The binder covered a patch on a Mut7-C RNAse domain-containing protein from a Thermoplasmata archaeon, made up of one face of a helix, the loop that follows it and the nearby amino terminus. It was a minibinder of 68 residues that approached this surface with its strands and their connecting loops.

Target sequence: MEPRWMADEMLGRLARYLRFMGFDTAYARGWTDHEVRARAHLEGRILLTRDRTLARQTPGAVGLCSTDIGGQLVEIRRAFPTIPWELRPDRCTLCNGVLSRWVPSPAEPLPRGAPRELVERGLTLYRCPDCLHVYWQGSHSEKVRNLIAHAAQPLEA

Starting binder sequence: MKLLKLRKFPVVKGLPNYAFEVEKDGKKPFQLALYADGKVEVYQNLKPVKDEKEEEEAIKFVKEVLSQ

Along the target helix, Leu42 was surrounded by the binder's Phe9, Ala19, Gln31 and Tyr43. The target's His41 formed hydrogen bonds with the binder's Tyr35 and Glu41, and Glu41 also made a salt bridge to the target's Arg37. All structures and binding outcomes here were estimated by computation, and none was measured. Each candidate was built from, and compared with, the best design up to that point, called the parent sequence.

The binder was first changed by F9Y, and the predicted result was a large impairment of binding. Phe9, in the first strand, had rested against the target's Leu42, Glu43 and Gly44. Tyrosine adds only a hydroxyl, which may have been hard to accommodate there, but no reliable binding arrangement emerged to check this.

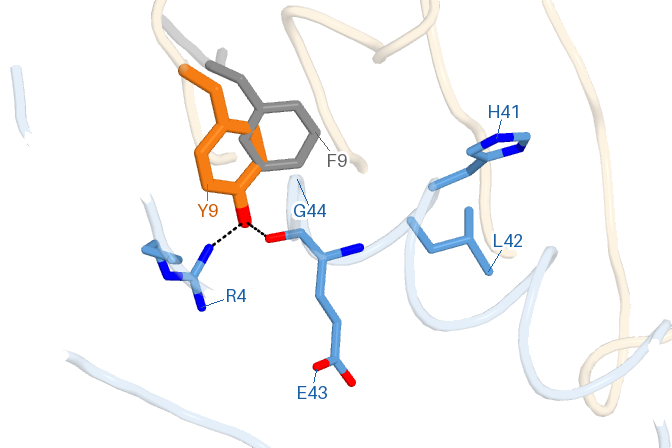
F9Y beside target Arg4 and His41 to Gly44, with the old side chain gray, the new one orange and target residues blue. Throughout, dashed lines are the polar contacts of just the one model drawn; a bond that most other predictions lack is treated as absent in the text.

Following Y43L, the binder was expected to bind far less tightly. Tyr43, in the fourth strand, had lain on the target's Ala38 and Leu42, and the variant could not be placed with confidence. Leucine is hydrophobic but shorter, and perhaps could not replace a flat ring across the helix.

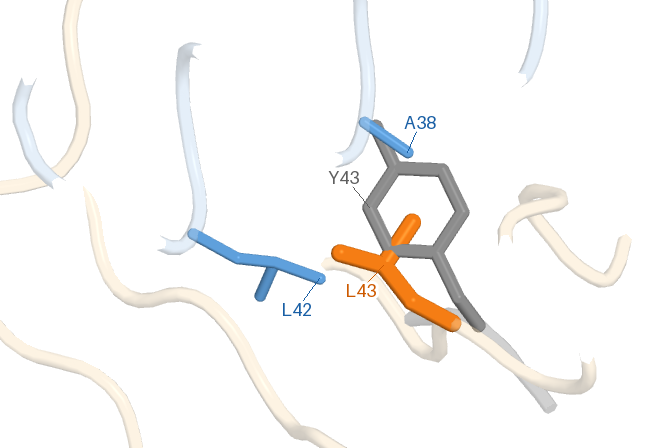
Y43L overlaid on the parent's pose, with target Ala38 and Leu42.

Per the model, P10A probably enhanced recognition of the target. Proline and alanine at this loop position both touched the target's Met1, so the contacts did not explain the gain, although removing proline's ring may have let the backbone settle more comfortably. This candidate became the parent sequence.

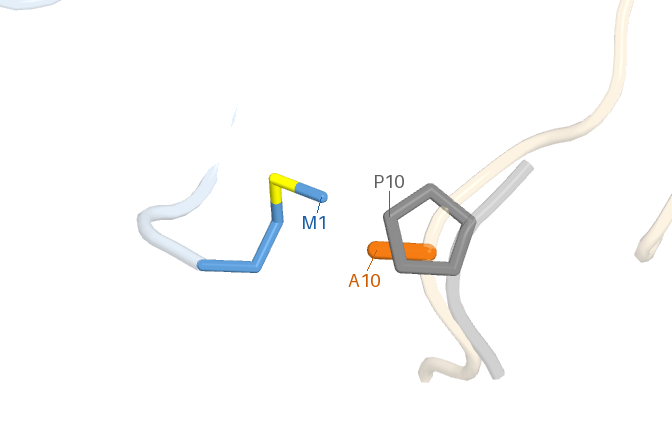
P10A beside target Met1.

With F9N and V12Y together, the modelled affinity was lower than the parent's. Asn9 kept Phe9's contact with the target's Gly44 but gave up Leu42 and Glu43. In the adjoining loop, Val12 had touched the target's Ile46, whereas Tyr12 also reached Glu2, Pro3 and Phe80 and hydrogen-bonded to the Met1 backbone. The binder's Arg7 gained hydrogen bonds to the target's Leu42 and Glu43 backbone, while its Leu46 left the target's Arg39. The added contacts seemingly did not offset the losses, and the pair was dropped.

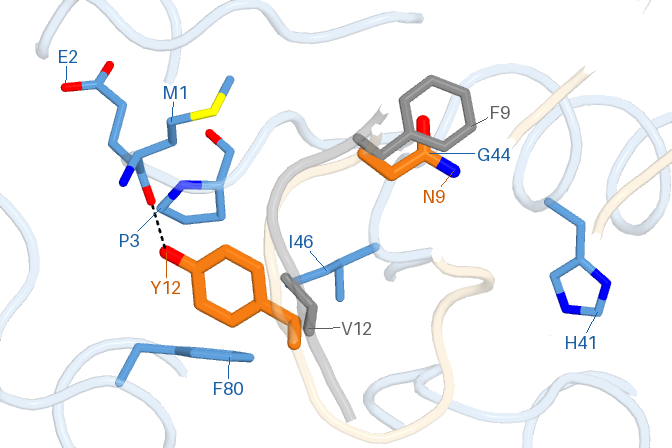
F9N and V12Y among target Met1, Glu2, Pro3, His41, Gly44, Ile46 and Phe80.

The candidate carrying P16I and E41R was predicted to be a much weaker binder, with no dependable position on the target. Loop residue Pro16 and fourth-strand Glu41 had both contacted the target's His41. Isoleucine may have disturbed the loop, or arginine may have been repelled by the target's Arg37; the pair could not distinguish these possibilities.

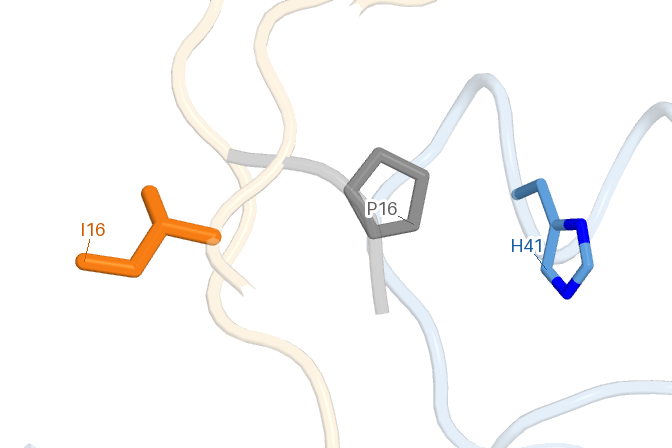
P16I overlaid on the parent's pose, with target His41.

In silico, the E21L variant's affinity declined sharply. Glu21, in the second strand, had made no lasting contact with the target, yet the variant lost any well-defined binding mode. The contacts offered no explanation, though an effect on the binder's own fold was possible.

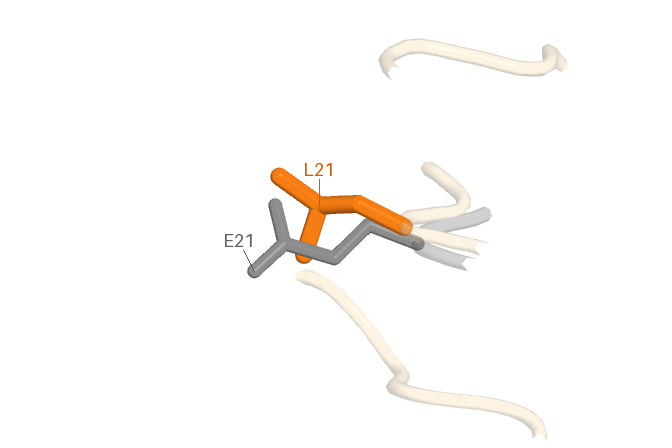
E21L overlaid on the parent's pose, with no target residue near enough to draw.

When the binder was changed by G14Y and Y35T, a severe impairment was predicted, and the complex became uncertain. Gly14 had only grazed the target's Pro59 and Gly60, from a loop that may have had little room for a ring. Threonine in the third strand was probably too short to reproduce Tyr35's hydrogen bond to the target's His41. Either mutation could have been responsible.

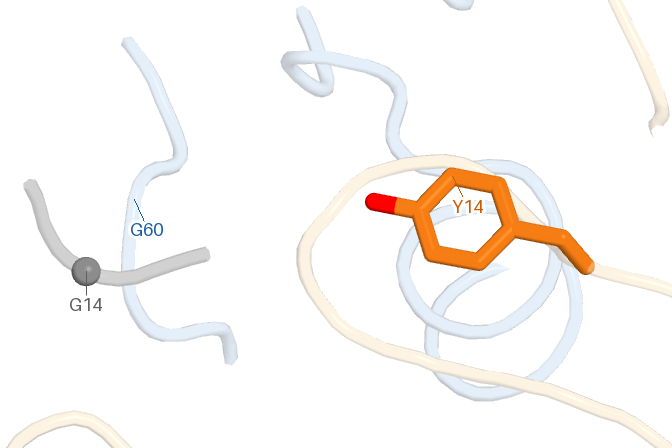
G14Y overlaid on the parent's pose, with target Gly60.

Following E41Y, the binder was expected to hold the target less tightly. Glutamate's hydrogen bond to the target's His41 gave way to ring contacts with His41 and Pro59. The binder's Ala33 and Tyr43 also engaged His41, the latter by a hydrogen bond, and its Tyr35 reached Pro59. The bulky ring may have forced a less favorable fit, but these contacts alone did not account for the decline.

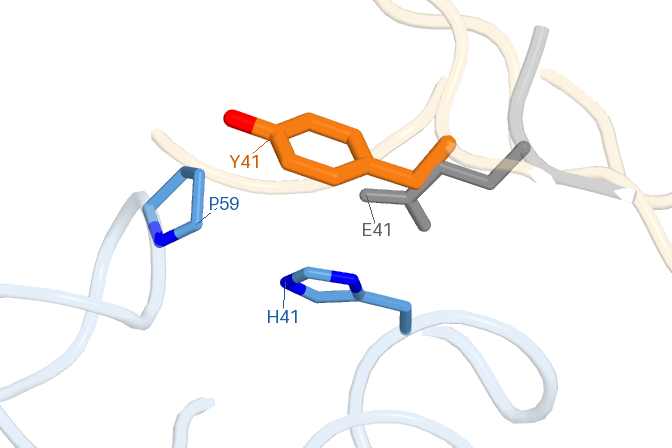
E41Y beside target His41 and Pro59.

Per the model, Q31W with Y43Q probably impaired recognition greatly. Gln31, in the third strand, and Tyr43 had both leaned on the target's Leu42, and no credible complex was found without them. Tryptophan may have crowded that leucine while glutamine withdrew aromatic cover. The latter reading agreed with Y43L, though neither mutation was isolated here.

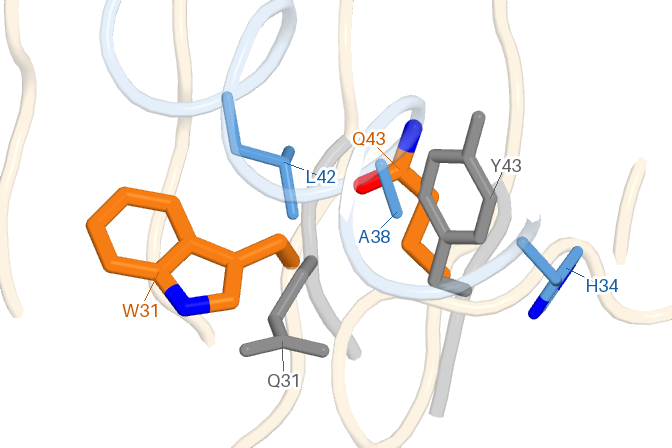
Y43Q and Q31W overlaid on the parent's pose, with target His34, Ala38 and Leu42.

The V12Y and V40I variant's computed affinity was higher than the parent's. Tyr12 extended beyond valine's contact with the target's Ile46 to Pro3 and Phe80, and hydrogen-bonded to the Met1 backbone. Position 40, in the fourth strand, had no steady target contact with either side chain. The binder's Leu15 gained the target's Gly44 and Gly60, and Tyr35 settled against His41, while Glu41 lost its hydrogen bond to that histidine. A ring covering a nonpolar patch was the likelier source of the gain, but an indirect contribution from Ile40 could not be excluded. Both mutations entered the parent sequence.

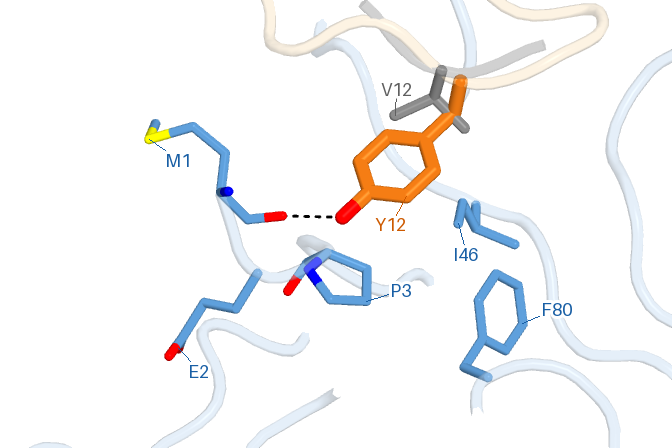
V12Y among target Met1, Glu2, Pro3, Ile46 and Phe80.

The candidate with F9N and Y43W was a far weaker binder in the prediction. Asn9 hydrogen-bonded to the target's Arg4 and kept Gly44, but abandoned Leu42 and Glu43. Trp43 retained the target's Ala38 and Leu42 and added His41, yet lacked the hydrogen bond that Tyr43 by then made to Arg37. The binder's Tyr12 also lost its backbone hydrogen bond, and Leu15 slipped off both target glycines, suggesting that the disturbance had spread into the loop.

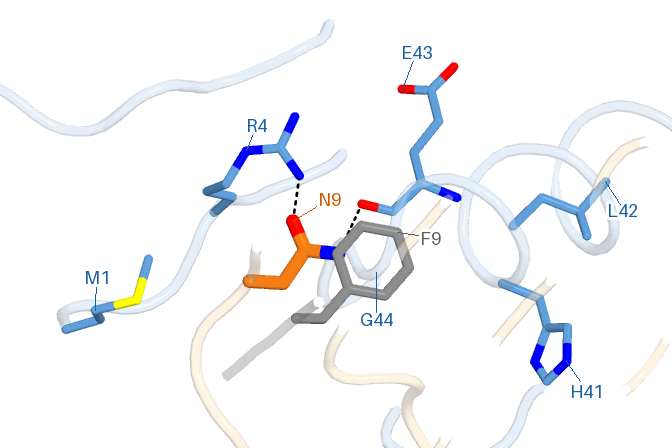
F9N beside target Met1, Arg4 and His41 to Gly44.

In silico, affinity also fell steeply with F9N alone. Of Phe9's target partners, asparagine again kept only Gly44. The binder's Leu15 lost the target's Gly60, and Tyr43 lost its bond to Arg37. This mutation was therefore sufficient for a large predicted loss, probably because a small polar side chain could not cover the end of the helix as the phenyl ring had.

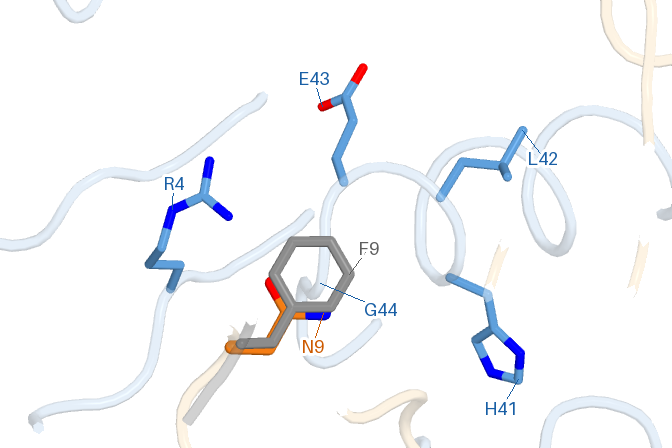
F9N beside target Arg4 and His41 to Gly44.

The binder was next changed by Q31L and Y35Q, for which the model gave a major impairment and no trustworthy complex. Gln31 had touched the target's Leu42, while Tyr35 had offered His41 both a ring and a hydrogen bond. Glutamine can hydrogen-bond but has no aromatic face, which may have mattered, although Leu31 could have shared the blame.

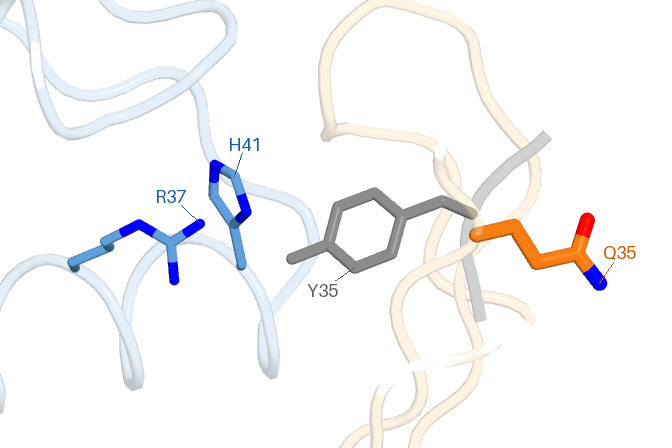
Y35Q overlaid on the parent's pose, with target Arg37 and His41.

Following Y35K, much looser binding was expected. Lysine merely brushed the target's His41 and Pro59. The binder's Glu41 regained its hydrogen bond to His41, but Leu15 lost the target's Gly44 and Tyr43 its bond to Arg37. This single mutation supported the inference from the threonine and glutamine candidates that His41 was best met by tyrosine's ring and hydroxyl.

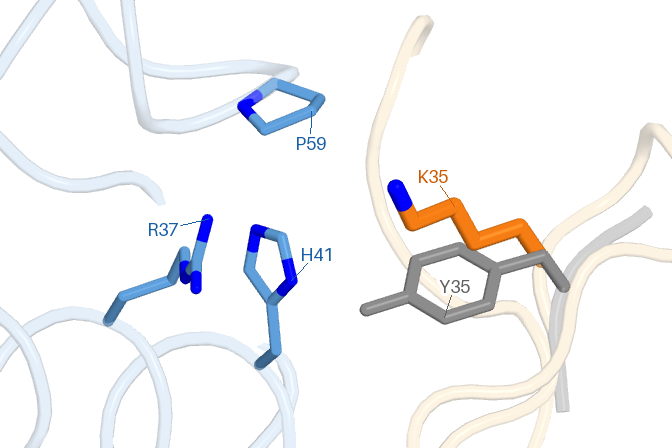
Y35K beside target Arg37, His41 and Pro59.

Per the model, F9N with Y12E probably damaged recognition severely, leaving the binder without a clear placement. The mutations removed the rings that had covered the target's Leu42 to Gly44 and its Pro3, Ile46 and Phe80. Glutamate seemed ill suited to the latter, nonpolar patch, but F9N alone had been so costly that the effect of Y12E remained unknown.

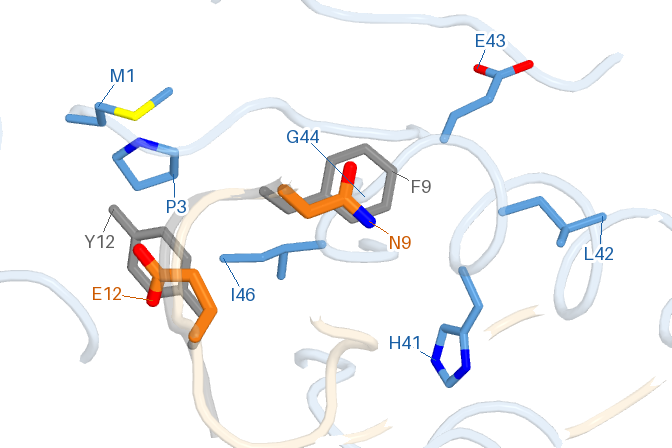
Y12E and F9N among target Met1, Pro3, Leu42, Glu43, Gly44 and Ile46.

With Y12W and L32N, the modelled affinity was far lower, and no convincing complex formed. Tryptophan is larger than Tyr12 and lacks its hydroxyl, so it may have fitted poorly by the target's Met1, Pro3 and Phe80. Leu32 had scarcely reached the target's Leu42, but asparagine could have destabilized the binder's third strand. The two effects were not separated.

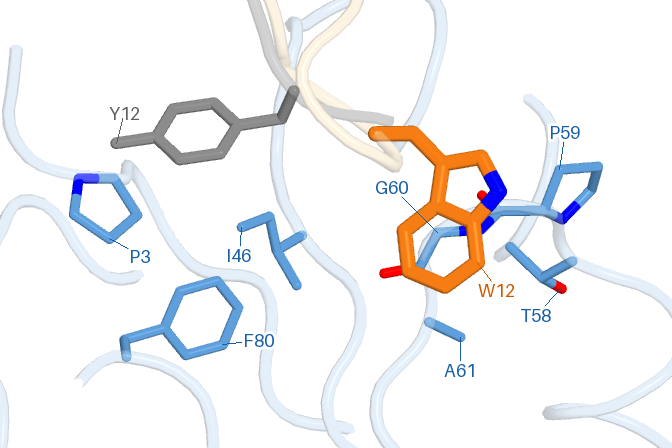
Y12W overlaid on the parent's pose, with target Pro3, Ile46, Pro59, Gly60 and Phe80.

The E41M variant was predicted to bind about as well as the parent sequence. Methionine gave up the salt bridge to the target's Arg37 and found no stable contact of its own, and the binder's Tyr43 lost its hydrogen bond to that arginine. These polar links apparently contributed little overall, so the earlier cost of E41Y more plausibly reflected bulk than lost charge. The parent was retained.

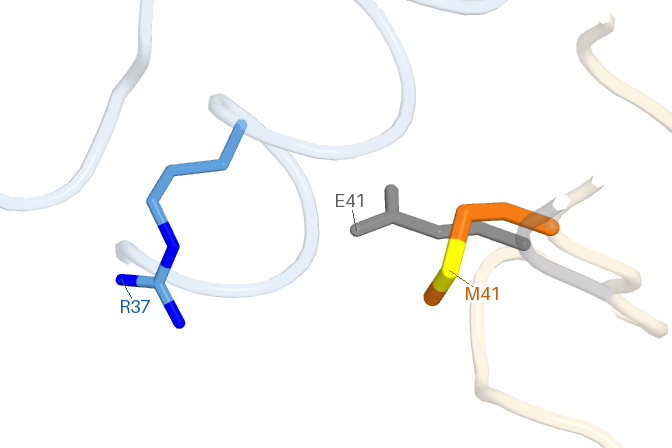
E41M beside target Arg37.

The best design thus carried P10A, V12Y and V40I. It was predicted to bind far better than the starting binder, with a confidently modelled interface.

Final binder sequence: MKLLKLRKFAVYKGLPNYAFEVEKDGKKPFQLALYADGKIEVYQNLKPVKDEKEEEEAIKFVKEVLSQ

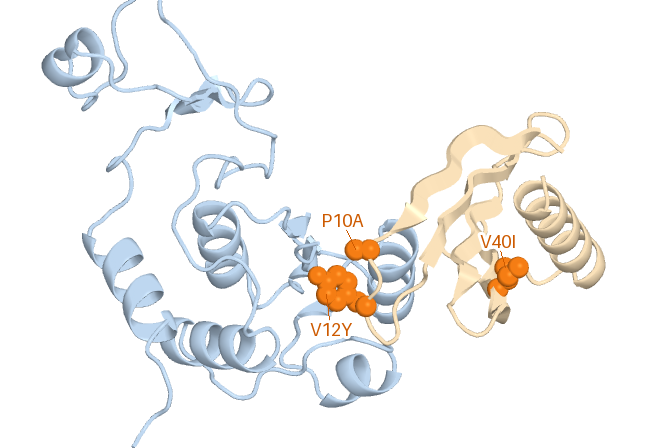
The final complex, with the target pale blue, the binder pale orange and side chains that differ from the start as orange spheres.

Taken together, the predictions favored aromatic side chains of particular shapes around the target helix: phenylalanine at binder position 9 over Leu42 to Gly44, tyrosine at 35 against His41, and tyrosine at 43 over Ala38 and Leu42. Beside the helix, they favored alanine over proline at 10 and, in combination with Ile40, tyrosine at 12 to reach the target's Pro3, Ile46, Phe80 and Met1 backbone. Binder position 41 accepted glutamate or methionine, but tyrosine fared worse.

The mutations to avoid, by these predictions, were a hydroxyl or a small polar side chain at 9, loss of the ring at 35 or 43, and leucine in place of Glu21, even though that residue made no steady target contact. Gly14, Pro16, Gln31 and Leu32 were changed only in unfavorable pairs, so their individual requirements remained open.